Biochemist: The target is the bacterial nucleoid-associated protein HKN46_06690, and the binder is a nanobody, numbered sequentially along its chain.
Target sequence: MGMRPQDMQRLMQQAQQMQAQLQSAQAELATQEFTGSAGGGVVTATVLGSGKVVSVSIDPSVIDPEDPEMLGDLVTAAVNAAIDNASSAAESQMGGLTDGLDLGGLLG
Starting nanobody sequence: EVQLVESGGGLVQAGESLRLSCAASGSSSRFFEMGWYRQPPGKQREGVAAIYGKSRTTYAESVKGRFAISKANAKNTVYLQMNSLRPEDTAVYYCKVENRSGSYWGQGTQVTVSS

Predicted complex (target, then binder):
Amino acid sequence: MGMRPQDMQRLMQQAQQMQAQLQSAQAELATQEFTGSAGGGVVTATVLGSGKVVSVSIDPSVIDPEDPEMLGDLVTAAVNAAIDNASSAAESQMGGLTDGLDLGGLLG
Amino acid sequence: EVQLVESGGGLVQAGESLRLSCAASGSSSRFFEMGWYRQPPGKQREGVAAIYGKSRTTYAESVKGRFAISKANAKNTVYLQMNSLRPEDTAVYYCKVENRSGSYWGQGTQVTVSS
């Protein structure tokens, strides 16, 4: 068995700390709002970090009953941009938490 | 891949006209926005005019009545007719198109209006 008791204890403590920090970060992120836009701002979407869509704002100038497909495309683009921003924030937050984990002492 | 080819810029006197053009190629998805932005010297890029879909147009207040945007759908080309040019219209003008996959920008064309 190549692992010392001290190293095992430190790894378990780091894992518990990380788990608690991830749970807290997920709870905070789930209620945080993120926005995305399309058409130079004529459509804006707001989503939560949980992925739920909160609202879509549409400039009346792009509401054309003779071209409903355009509005669908604009809304899709704005919502996806908002979701991408939320995903990027979640990835950055998780990356910051893992940077503090000391695995080098255990392997080494 | 979307390619944008801009043309029509140059140096003109105040009161004269220029016509910009921008031809887009390389996309199978329809562009829901085709238009023009500009960046005056030392300032942030600002919207000038855009066509949304078939015929919905928008203009910046500073260019209403002087500039006219149009497009040729068969050529996938957007035009900006710039009349009654003023020194404050001096800027790099950028073509922009957008579809469900993203925004695409031209490399810019210089318009300089001397008094």
The structures and binding outcomes are all computed, not measured, and may be wrong.

Biochemist: In CDR1, Arg30 forms a salt bridge with the target's Asp67 and packs on its Met70, while Phe32 packs on Asp73, Leu74 and Ala77. In CDR2, Tyr52 hydrogen-bonds to the backbone of the target's Gly39 and packs on Gly39, Val42 and Val62. In CDR3, Glu98 packs on Ala38 and also bonds to Gly39's backbone. What are arginine 30 to lysine, phenylalanine 32 to leucine, tyrosine 52 to phenylalanine and glutamate 98 to tyrosine, made together, likely to do to binding?

Structural biologist: Likely diminish it, by the prediction, so the start remains the running best. The new side chains have no placement I would trust. Two polar groups that bonded to Gly39 are gone, which may be part of the cost, but four mutations at once can't be separated.

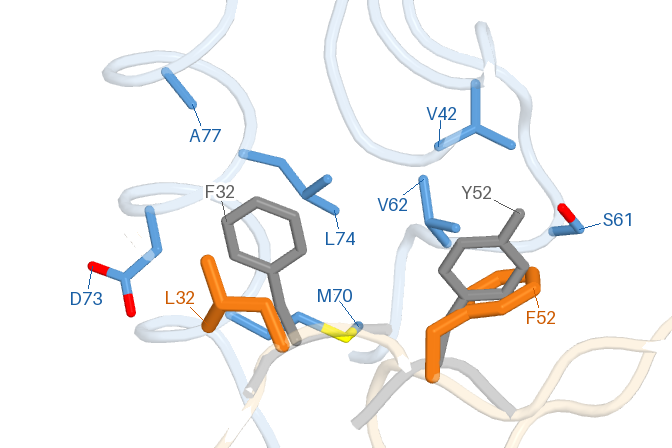
Close-up of tyrosine 52 to phenylalanine and phenylalanine 32 to leucine, laid onto the earlier pose, with old side chains gray, new ones orange and target residues, including Val42, Val62 and Leu74, blue. Each close-up shows one of several predicted models, with close polar atoms joined by dashes; the text counts only contacts that most of the models share.

Biochemist: Take glutamate 98 alone, with its packing on the target's Ala38 and its bond to Gly39's backbone. Would swapping the running best for the glutamate 98 to arginine mutant improve our hit against the target?

Structural biologist: No, a setback, and a large one as predicted. The arginine can't be placed reliably. It is longer and reverses the charge, so it probably can't replace what glutamate does beside Gly39.

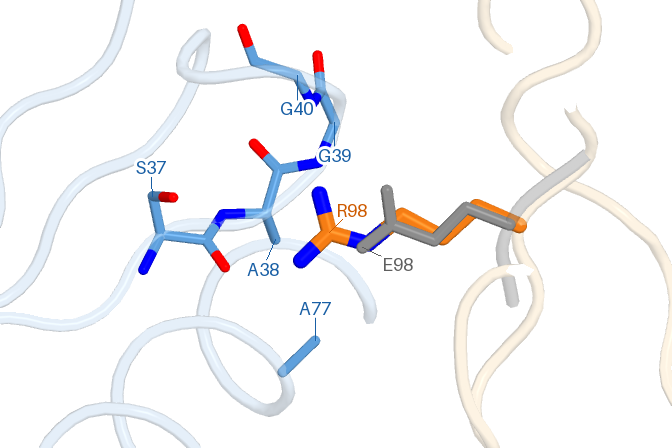
Close-up of glutamate 98 to arginine, laid onto the earlier pose, with the target's Ala38, Gly39 and Gly40.

Biochemist: The next mutant changes arginine 30 to phenylalanine, tyrosine 52 to arginine, lysine 54 to leucine and lysine 96 to proline. Arg30 and Tyr52 have the contacts already described. Lys54, in CDR2, bonds to the backbone of the target's Glu66 and packs on Asp67; Lys96, in CDR3, only grazes Gly39 and Gly40. Is complex formation with the target favoured or disfavoured by this set?

Structural biologist: Disfavoured, according to the prediction. None of the four replacements has a dependable pose. The set removes three positive charges near an acidic stretch of the target and adds one at 52, which may hurt, though no single mutation can be blamed.

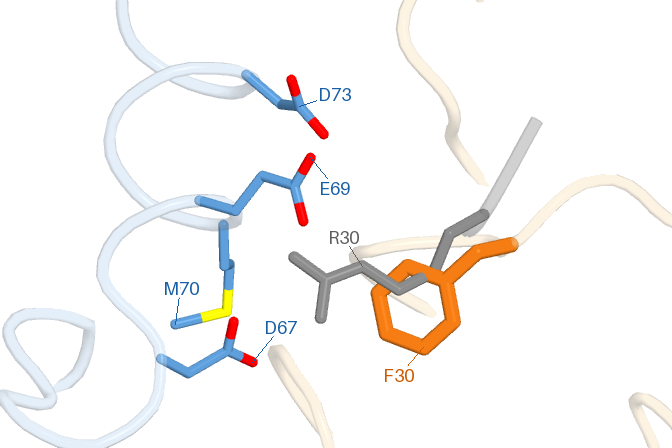
Close-up of arginine 30 to phenylalanine, laid onto the earlier pose, with the target's Asp67, Glu69, Met70 and Asp73.

Biochemist: Arg56, in CDR2, forms a salt bridge with the target's Asp64, packs on it, and bonds to the backbone of Ile63. Could you give me your verdict on arginine 56 to lysine: a help, a hindrance, or neither for binding the target?

Structural biologist: Neither, really; the mutant is predicted to be about level, and the running best stays. Lysine still packs on Asp64, but the salt bridge and the bond to Ile63 disappear from the model. Those polar contacts may therefore contribute little.

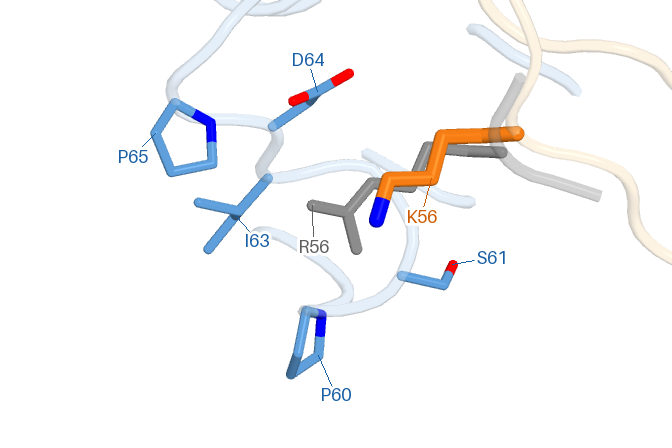
Close-up of arginine 56 to lysine, with the target's Ser61, Ile63 and Asp64.

Biochemist: In CDR3, Arg100 makes a salt bridge with the target's Asp73. Is the arginine 100 to valine mutant predicted to be an improvement on the running best?

Structural biologist: Yes, an improvement, and valine 100 is carried forward. It packs on Asp73 without the salt bridge. A smaller, uncharged side chain may simply be easier to bury here than arginine.

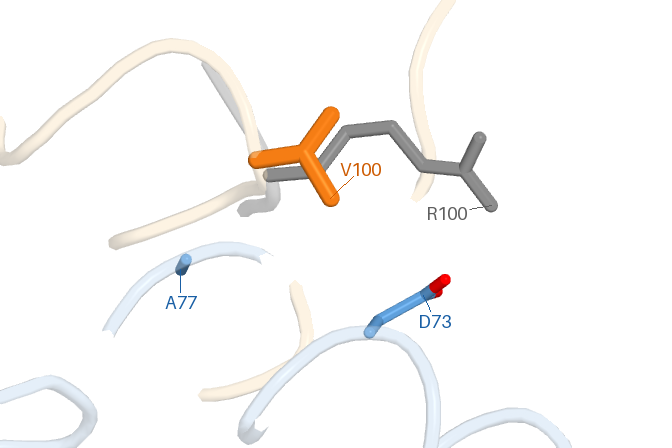
Close-up of arginine 100 to valine, with the target's Asp73 and Ala77.

Biochemist: With valine 100 in place, Phe32 also packs on the target's Ala38, Val100 packs on Asp73, Glu33 in CDR1 packs on Gly39, and Gly53 in CDR2 grazes Asp67 and Met70. What's the combination of phenylalanine 32 to tyrosine, glutamate 33 to arginine, glycine 53 to serine and valine 100 to asparagine likely to do to binding?

Structural biologist: Likely diminish it, and heavily. The model doesn't settle on a position for any of the new side chains. All four are more polar or differently charged than before, which may suit these contacts poorly, but the loss can't be assigned to one of them.

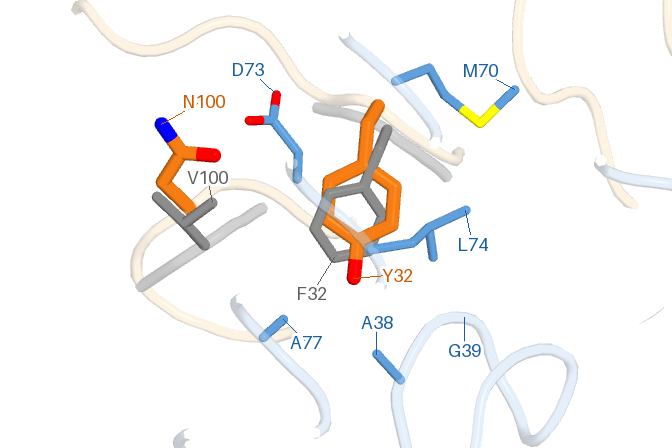
Close-up of phenylalanine 32 to tyrosine and valine 100 to asparagine, laid onto the earlier pose, with the target's Ala38, Asp73, Leu74 and Ala77.

Biochemist: Back to Glu98, still packed on the target's Ala38 and bonded to Gly39's backbone. Would swapping the running best for the glutamate 98 to threonine mutant improve our hit?

Structural biologist: No, a setback, again predicted to be large. Threonine's position is uncertain. It is shorter and uncharged, so it may not reach the contacts glutamate makes.

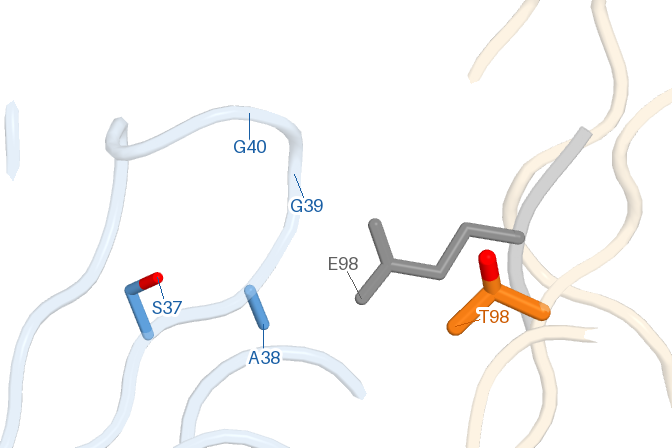
Close-up of glutamate 98 to threonine, with the target's Ala38, Gly39 and Gly40.

Biochemist: Phe32 lies against the target's Ala38, Asp73, Leu74 and Ala77. Tyr52 keeps its bond to Gly39's backbone and now packs on Met70 as well as Gly39, Val42 and Val62. Is complex formation favoured or disfavoured by phenylalanine 32 to arginine with tyrosine 52 to tryptophan?

Structural biologist: Strongly disfavoured, by the prediction. Neither new side chain is placed with confidence. Arginine puts a charge where an aromatic ring met Leu74 and Ala77, and tryptophan is bulkier than tyrosine; either could be responsible.

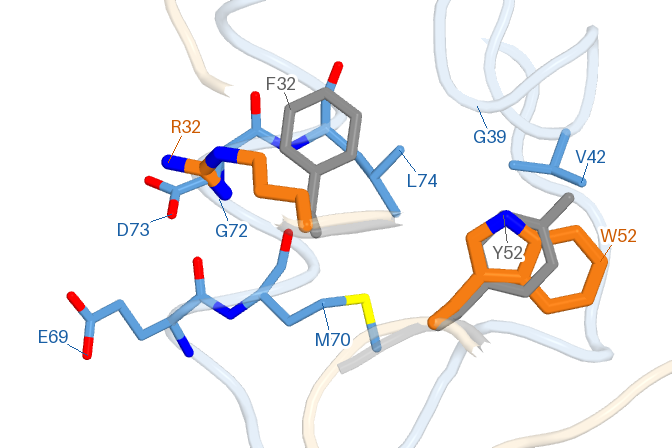
Close-up of tyrosine 52 to tryptophan and phenylalanine 32 to arginine, laid onto the earlier pose, with the target's Gly39, Val42, Met70 and Leu74.

Biochemist: Glu33 packs on the target's Gly39. What's your verdict on glutamate 33 to glutamine: a help, a hindrance, or neither?

Structural biologist: A hindrance, as predicted. Glutamine still packs on Gly39, while the nanobody's Arg30 leaves Asp67 and Met70 to pair with Glu69. These contacts don't clearly explain the loss.

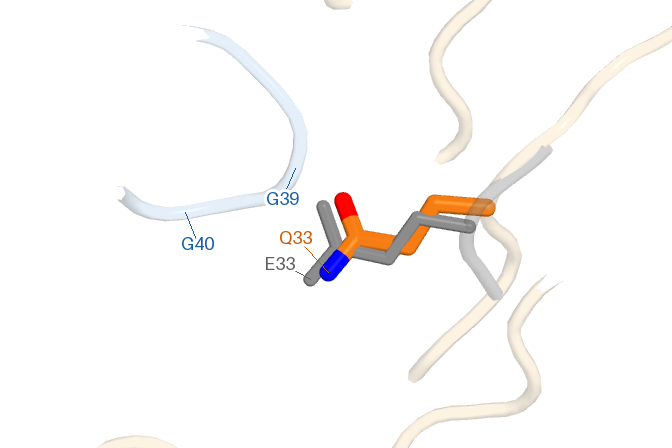
Close-up of glutamate 33 to glutamine, with the target's Gly39 and Gly40.

Biochemist: Now Tyr52 alone, with its bond to Gly39's backbone and its packing on the target's Gly39, Val42, Val62 and Met70. Is the tyrosine 52 to serine mutant predicted to be an improvement on the running best?

Structural biologist: No, a step backward, and a big one. Serine has no reliable pose. It is far smaller and has no aromatic ring, so most of tyrosine's packing is probably lost.

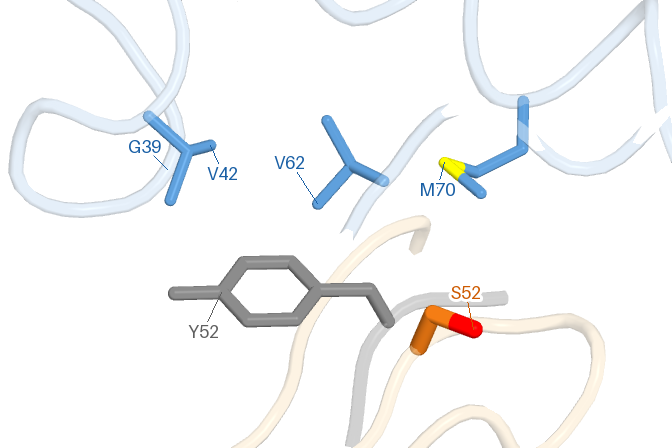
Close-up of tyrosine 52 to serine, laid onto the earlier pose, with the target's Gly39, Val42, Val62 and Met70.

Biochemist: Return to Glu33 and its packing on the target's Gly39. What's glutamate 33 to phenylalanine likely to do to binding?

Structural biologist: Likely nothing; it is predicted to be about equal and isn't adopted. Phenylalanine also packs on Gly39. Arg30 again moves from Asp67 and Met70 to Glu69, Arg56 reaches Ser61, and Phe32 loses Ala38. Gly39 apparently accepts an aromatic ring as readily as the original acid.

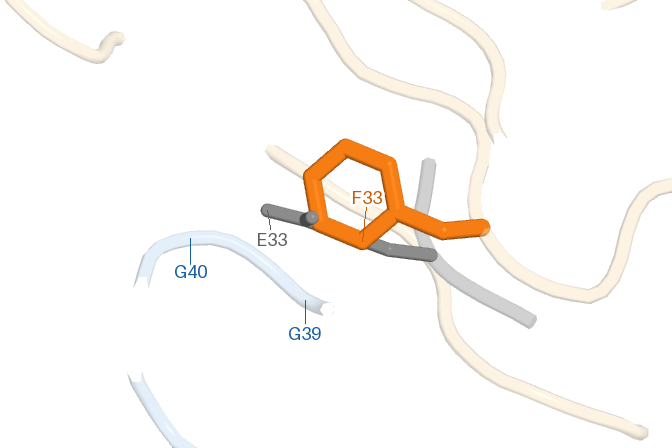
Close-up of glutamate 33 to phenylalanine, with the target's Gly39 and Gly40.

Biochemist: Glutamate 98 to aspartate keeps the negative charge at the position that meets the target's Ala38 and Gly39. Would swapping the running best for that mutant improve our hit?

Structural biologist: No, a setback, by the prediction. Aspartate makes no lasting contact with the target, and the whole pose shifts. Val100 gains Thr76 and a bond from its own backbone to Asn80, but Arg30 loses Asp67 and Met70, and Phe32 loses Ala38. Aspartate is shorter, so charge without reach seems insufficient.

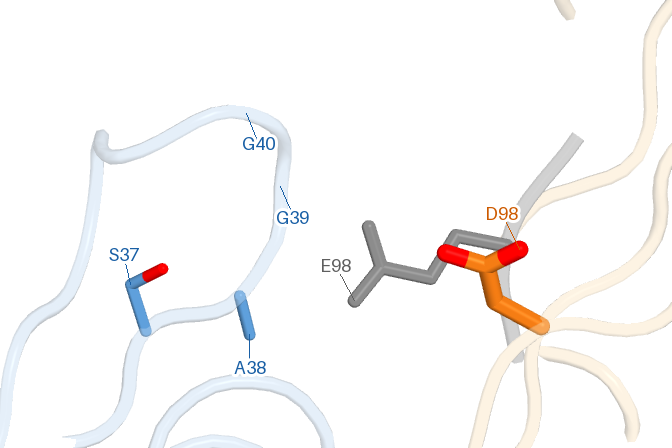
Close-up of glutamate 98 to aspartate, with the target's Ala38, Gly39 and Gly40.

Biochemist: Lys96 only brushes the target's Gly39 and Gly40. Is complex formation favoured or disfavoured by lysine 96 to asparagine?

Structural biologist: Disfavoured, in the model's estimate. Asparagine loses even that light touch. The contacts are too slight to explain much, though losing a positive charge near an acidic target may matter.

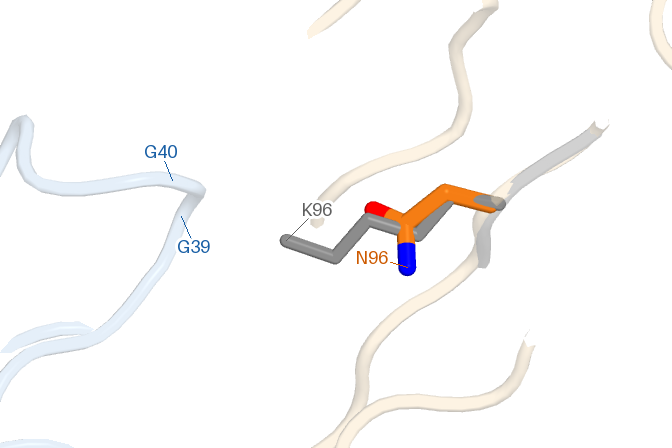
Close-up of lysine 96 to asparagine, with the target's Gly39 and Gly40.

Biochemist: Here is another group: phenylalanine 32 to alanine, glutamate 33 to phenylalanine, threonine 58 to lysine and serine 103 to glycine. Phe32 packs on the target's Ala38, Asp73, Leu74 and Ala77, and Glu33 on Gly39. Thr58, in CDR2, grazes Ser61, and Ser103, in CDR3, touches nothing consistently. Your verdict: a help, a hindrance, or neither?

Structural biologist: A help, as predicted, and all four mutations join valine 100 in the running best. Ala32 packs on Met70 and Leu74, Phe33 on Gly39, and Lys58 forms a salt bridge with Asp59. Arg30 trades Asp67 and Met70 for Glu69, while Val100 gains Thr76 and a backbone bond to Asn80. Lys58's opposite charge to Asp59 may contribute, but the group hides which mutation matters.

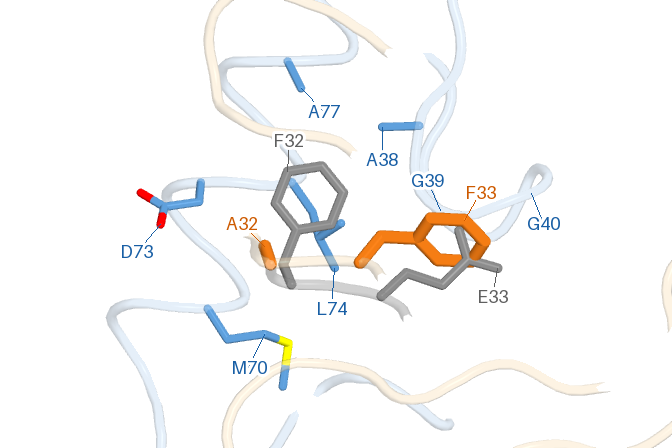
Close-up of phenylalanine 32 to alanine and glutamate 33 to phenylalanine, with the target's Gly39, Met70, Asp73 and Leu74.

Biochemist: Arg30 now packs on the target's Glu69 and has salt bridges with Glu69 and Asp73. Is the arginine 30 to serine mutant predicted to be an improvement on the running best?

Structural biologist: No, roughly equal, so arginine stays. Serine merely grazes Asp73. Losing both salt bridges at so little predicted cost suggests they add little net binding.

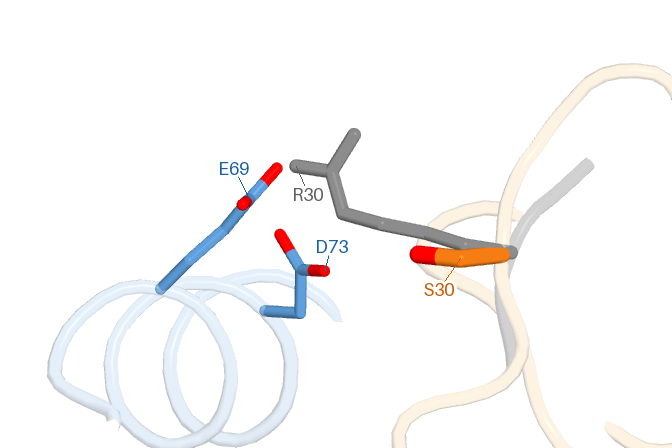
Close-up of arginine 30 to serine, with the target's Glu69 and Asp73.

Biochemist: Tyr52 has the same contacts as before, and Asn99, in CDR3, grazes the target's Ala77. What's tyrosine 52 to phenylalanine with asparagine 99 to histidine likely to do to binding?

Structural biologist: Likely diminish it. Phe52 keeps all of tyrosine's packing but loses the bond to Gly39's backbone; His99 still only grazes Ala77, and Ala32 loses Met70. The missing hydroxyl is a plausible cause, though histidine's share is unknown.

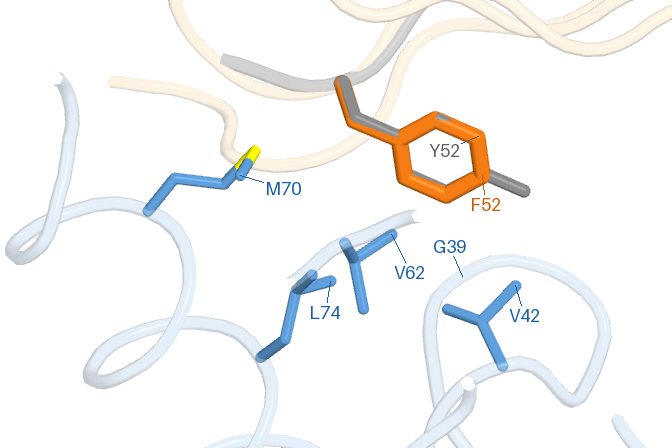
Close-up of tyrosine 52 to phenylalanine, with the target's Gly39, Val42, Val62 and Met70.

Biochemist: Consider alanine 32 to tryptophan, phenylalanine 33 to alanine, tyrosine 52 to valine and lysine 54 to arginine. Ala32 packs on the target's Met70 and Leu74, Phe33 on Gly39, and Tyr52 is unchanged. Lys54 packs on Asp67 and bonds to it through its own backbone. Would swapping the running best for this mutant improve our hit?

Structural biologist: No, a setback, and a large one by the prediction. The model can't fix any of the four in place. Two aromatic side chains become small ones while a small one becomes very large, so the fit is probably disturbed, but the individual effects are unknown.

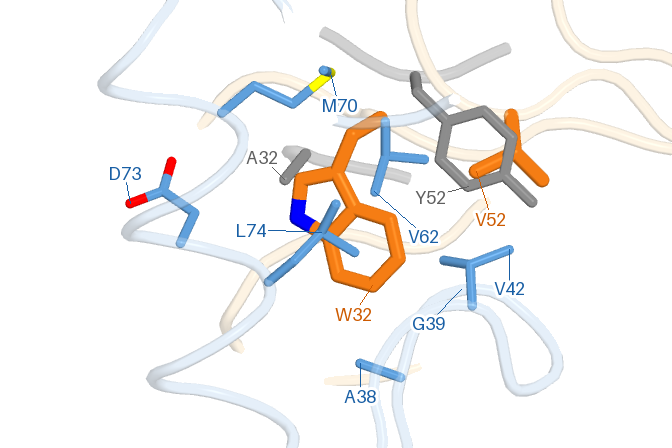
Close-up of alanine 32 to tryptophan and tyrosine 52 to valine, with the target's Gly39, Val42, Met70 and Leu74.

Biochemist: Arg56 packs on and salt-bridges the target's Asp64, and bonds to Ser61's backbone. Gly102, in CDR3, has no steady contact. Is complex formation favoured or disfavoured by arginine 56 to isoleucine with glycine 102 to serine?

Structural biologist: Favoured, as predicted, and both mutations are carried forward. Ile56 still packs on Asp64, and Ser102 touches nothing steadily. Lys58 gains packing on Val42 and a hydrogen bond to Ser61, perhaps making up for what Arg56 gave up. The two mutations' shares can't be separated.

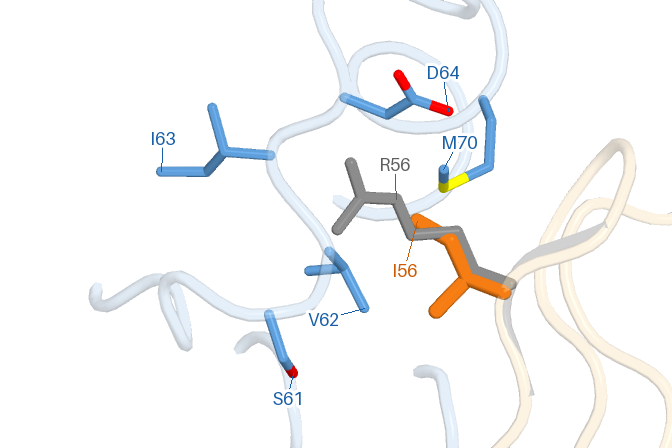
Close-up of arginine 56 to isoleucine, with the target's Ser61, Ile63 and Asp64.

Biochemist: Phe33 packs on the target's Gly39. What's your verdict on phenylalanine 33 to asparagine: a help, a hindrance, or neither?

Structural biologist: A hindrance, predicted to be severe. Asn33 leaves Gly39 and packs on Leu74, where Tyr52 also gains contact, while Ala32 swaps Met70 for Asp73. A smaller, polar side chain probably can't replace the ring against Gly39.

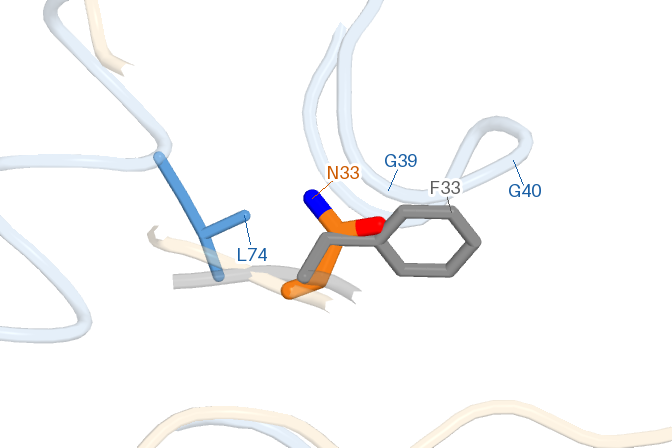
Close-up of phenylalanine 33 to asparagine, with the target's Gly39, Gly40 and Leu74.

Biochemist: So which design finishes as the overall best?

Structural biologist: The one with alanine 32, phenylalanine 33, isoleucine 56, lysine 58, valine 100, serine 102 and glycine 103. It is predicted to be far better than the start, with moderate confidence in its interface.
Final nanobody sequence: EVQLVESGGGLVQAGESLRLSCAASGSSSRFAFMGWYRQPPGKQREGVAAIYGKSITKYAESVKGRFAISKANAKNTVYLQMNSLRPEDTAVYYCKVENVSSGYWGQGTQVTVSS

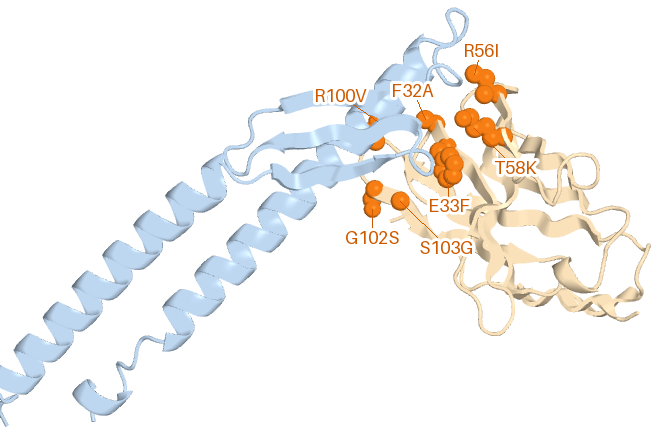
The whole final complex, with the target pale blue, the nanobody pale orange and the side chains that differ from the start shown as orange spheres.

Biochemist: What does this target want from a binder?

Structural biologist: The predictions favor anchoring on the target's Gly39. Keep glutamate at 98: arginine, threonine and aspartate each lose there on their own, so both length and acidity seem to matter. Keep tyrosine at 52, which offers a broad ring and a polar group; serine alone loses badly, and every other replacement loses in company. At 33, phenylalanine or glutamate serves, but avoid glutamine and asparagine.

Near Asp73, valine at 100 is favored over arginine, so an acidic neighbour doesn't always call for a positive charge. Positions 30 and 56 teach similar caution: serine 30 and lysine 56 cost little despite lost salt bridges. Isoleucine 56 appears in a winning pair, so its own value is unproven.

Lysine 58, facing Asp59 and Ser61, and alanine 32, against Met70 and Leu74, are reasonable to keep, but both arrived in a group. Keep lysine at 96, since asparagine alone loses, and at 54, where changes were tried only within losing groups. Above all, avoid trading the side chains at Gly39 for small or ill-matched ones.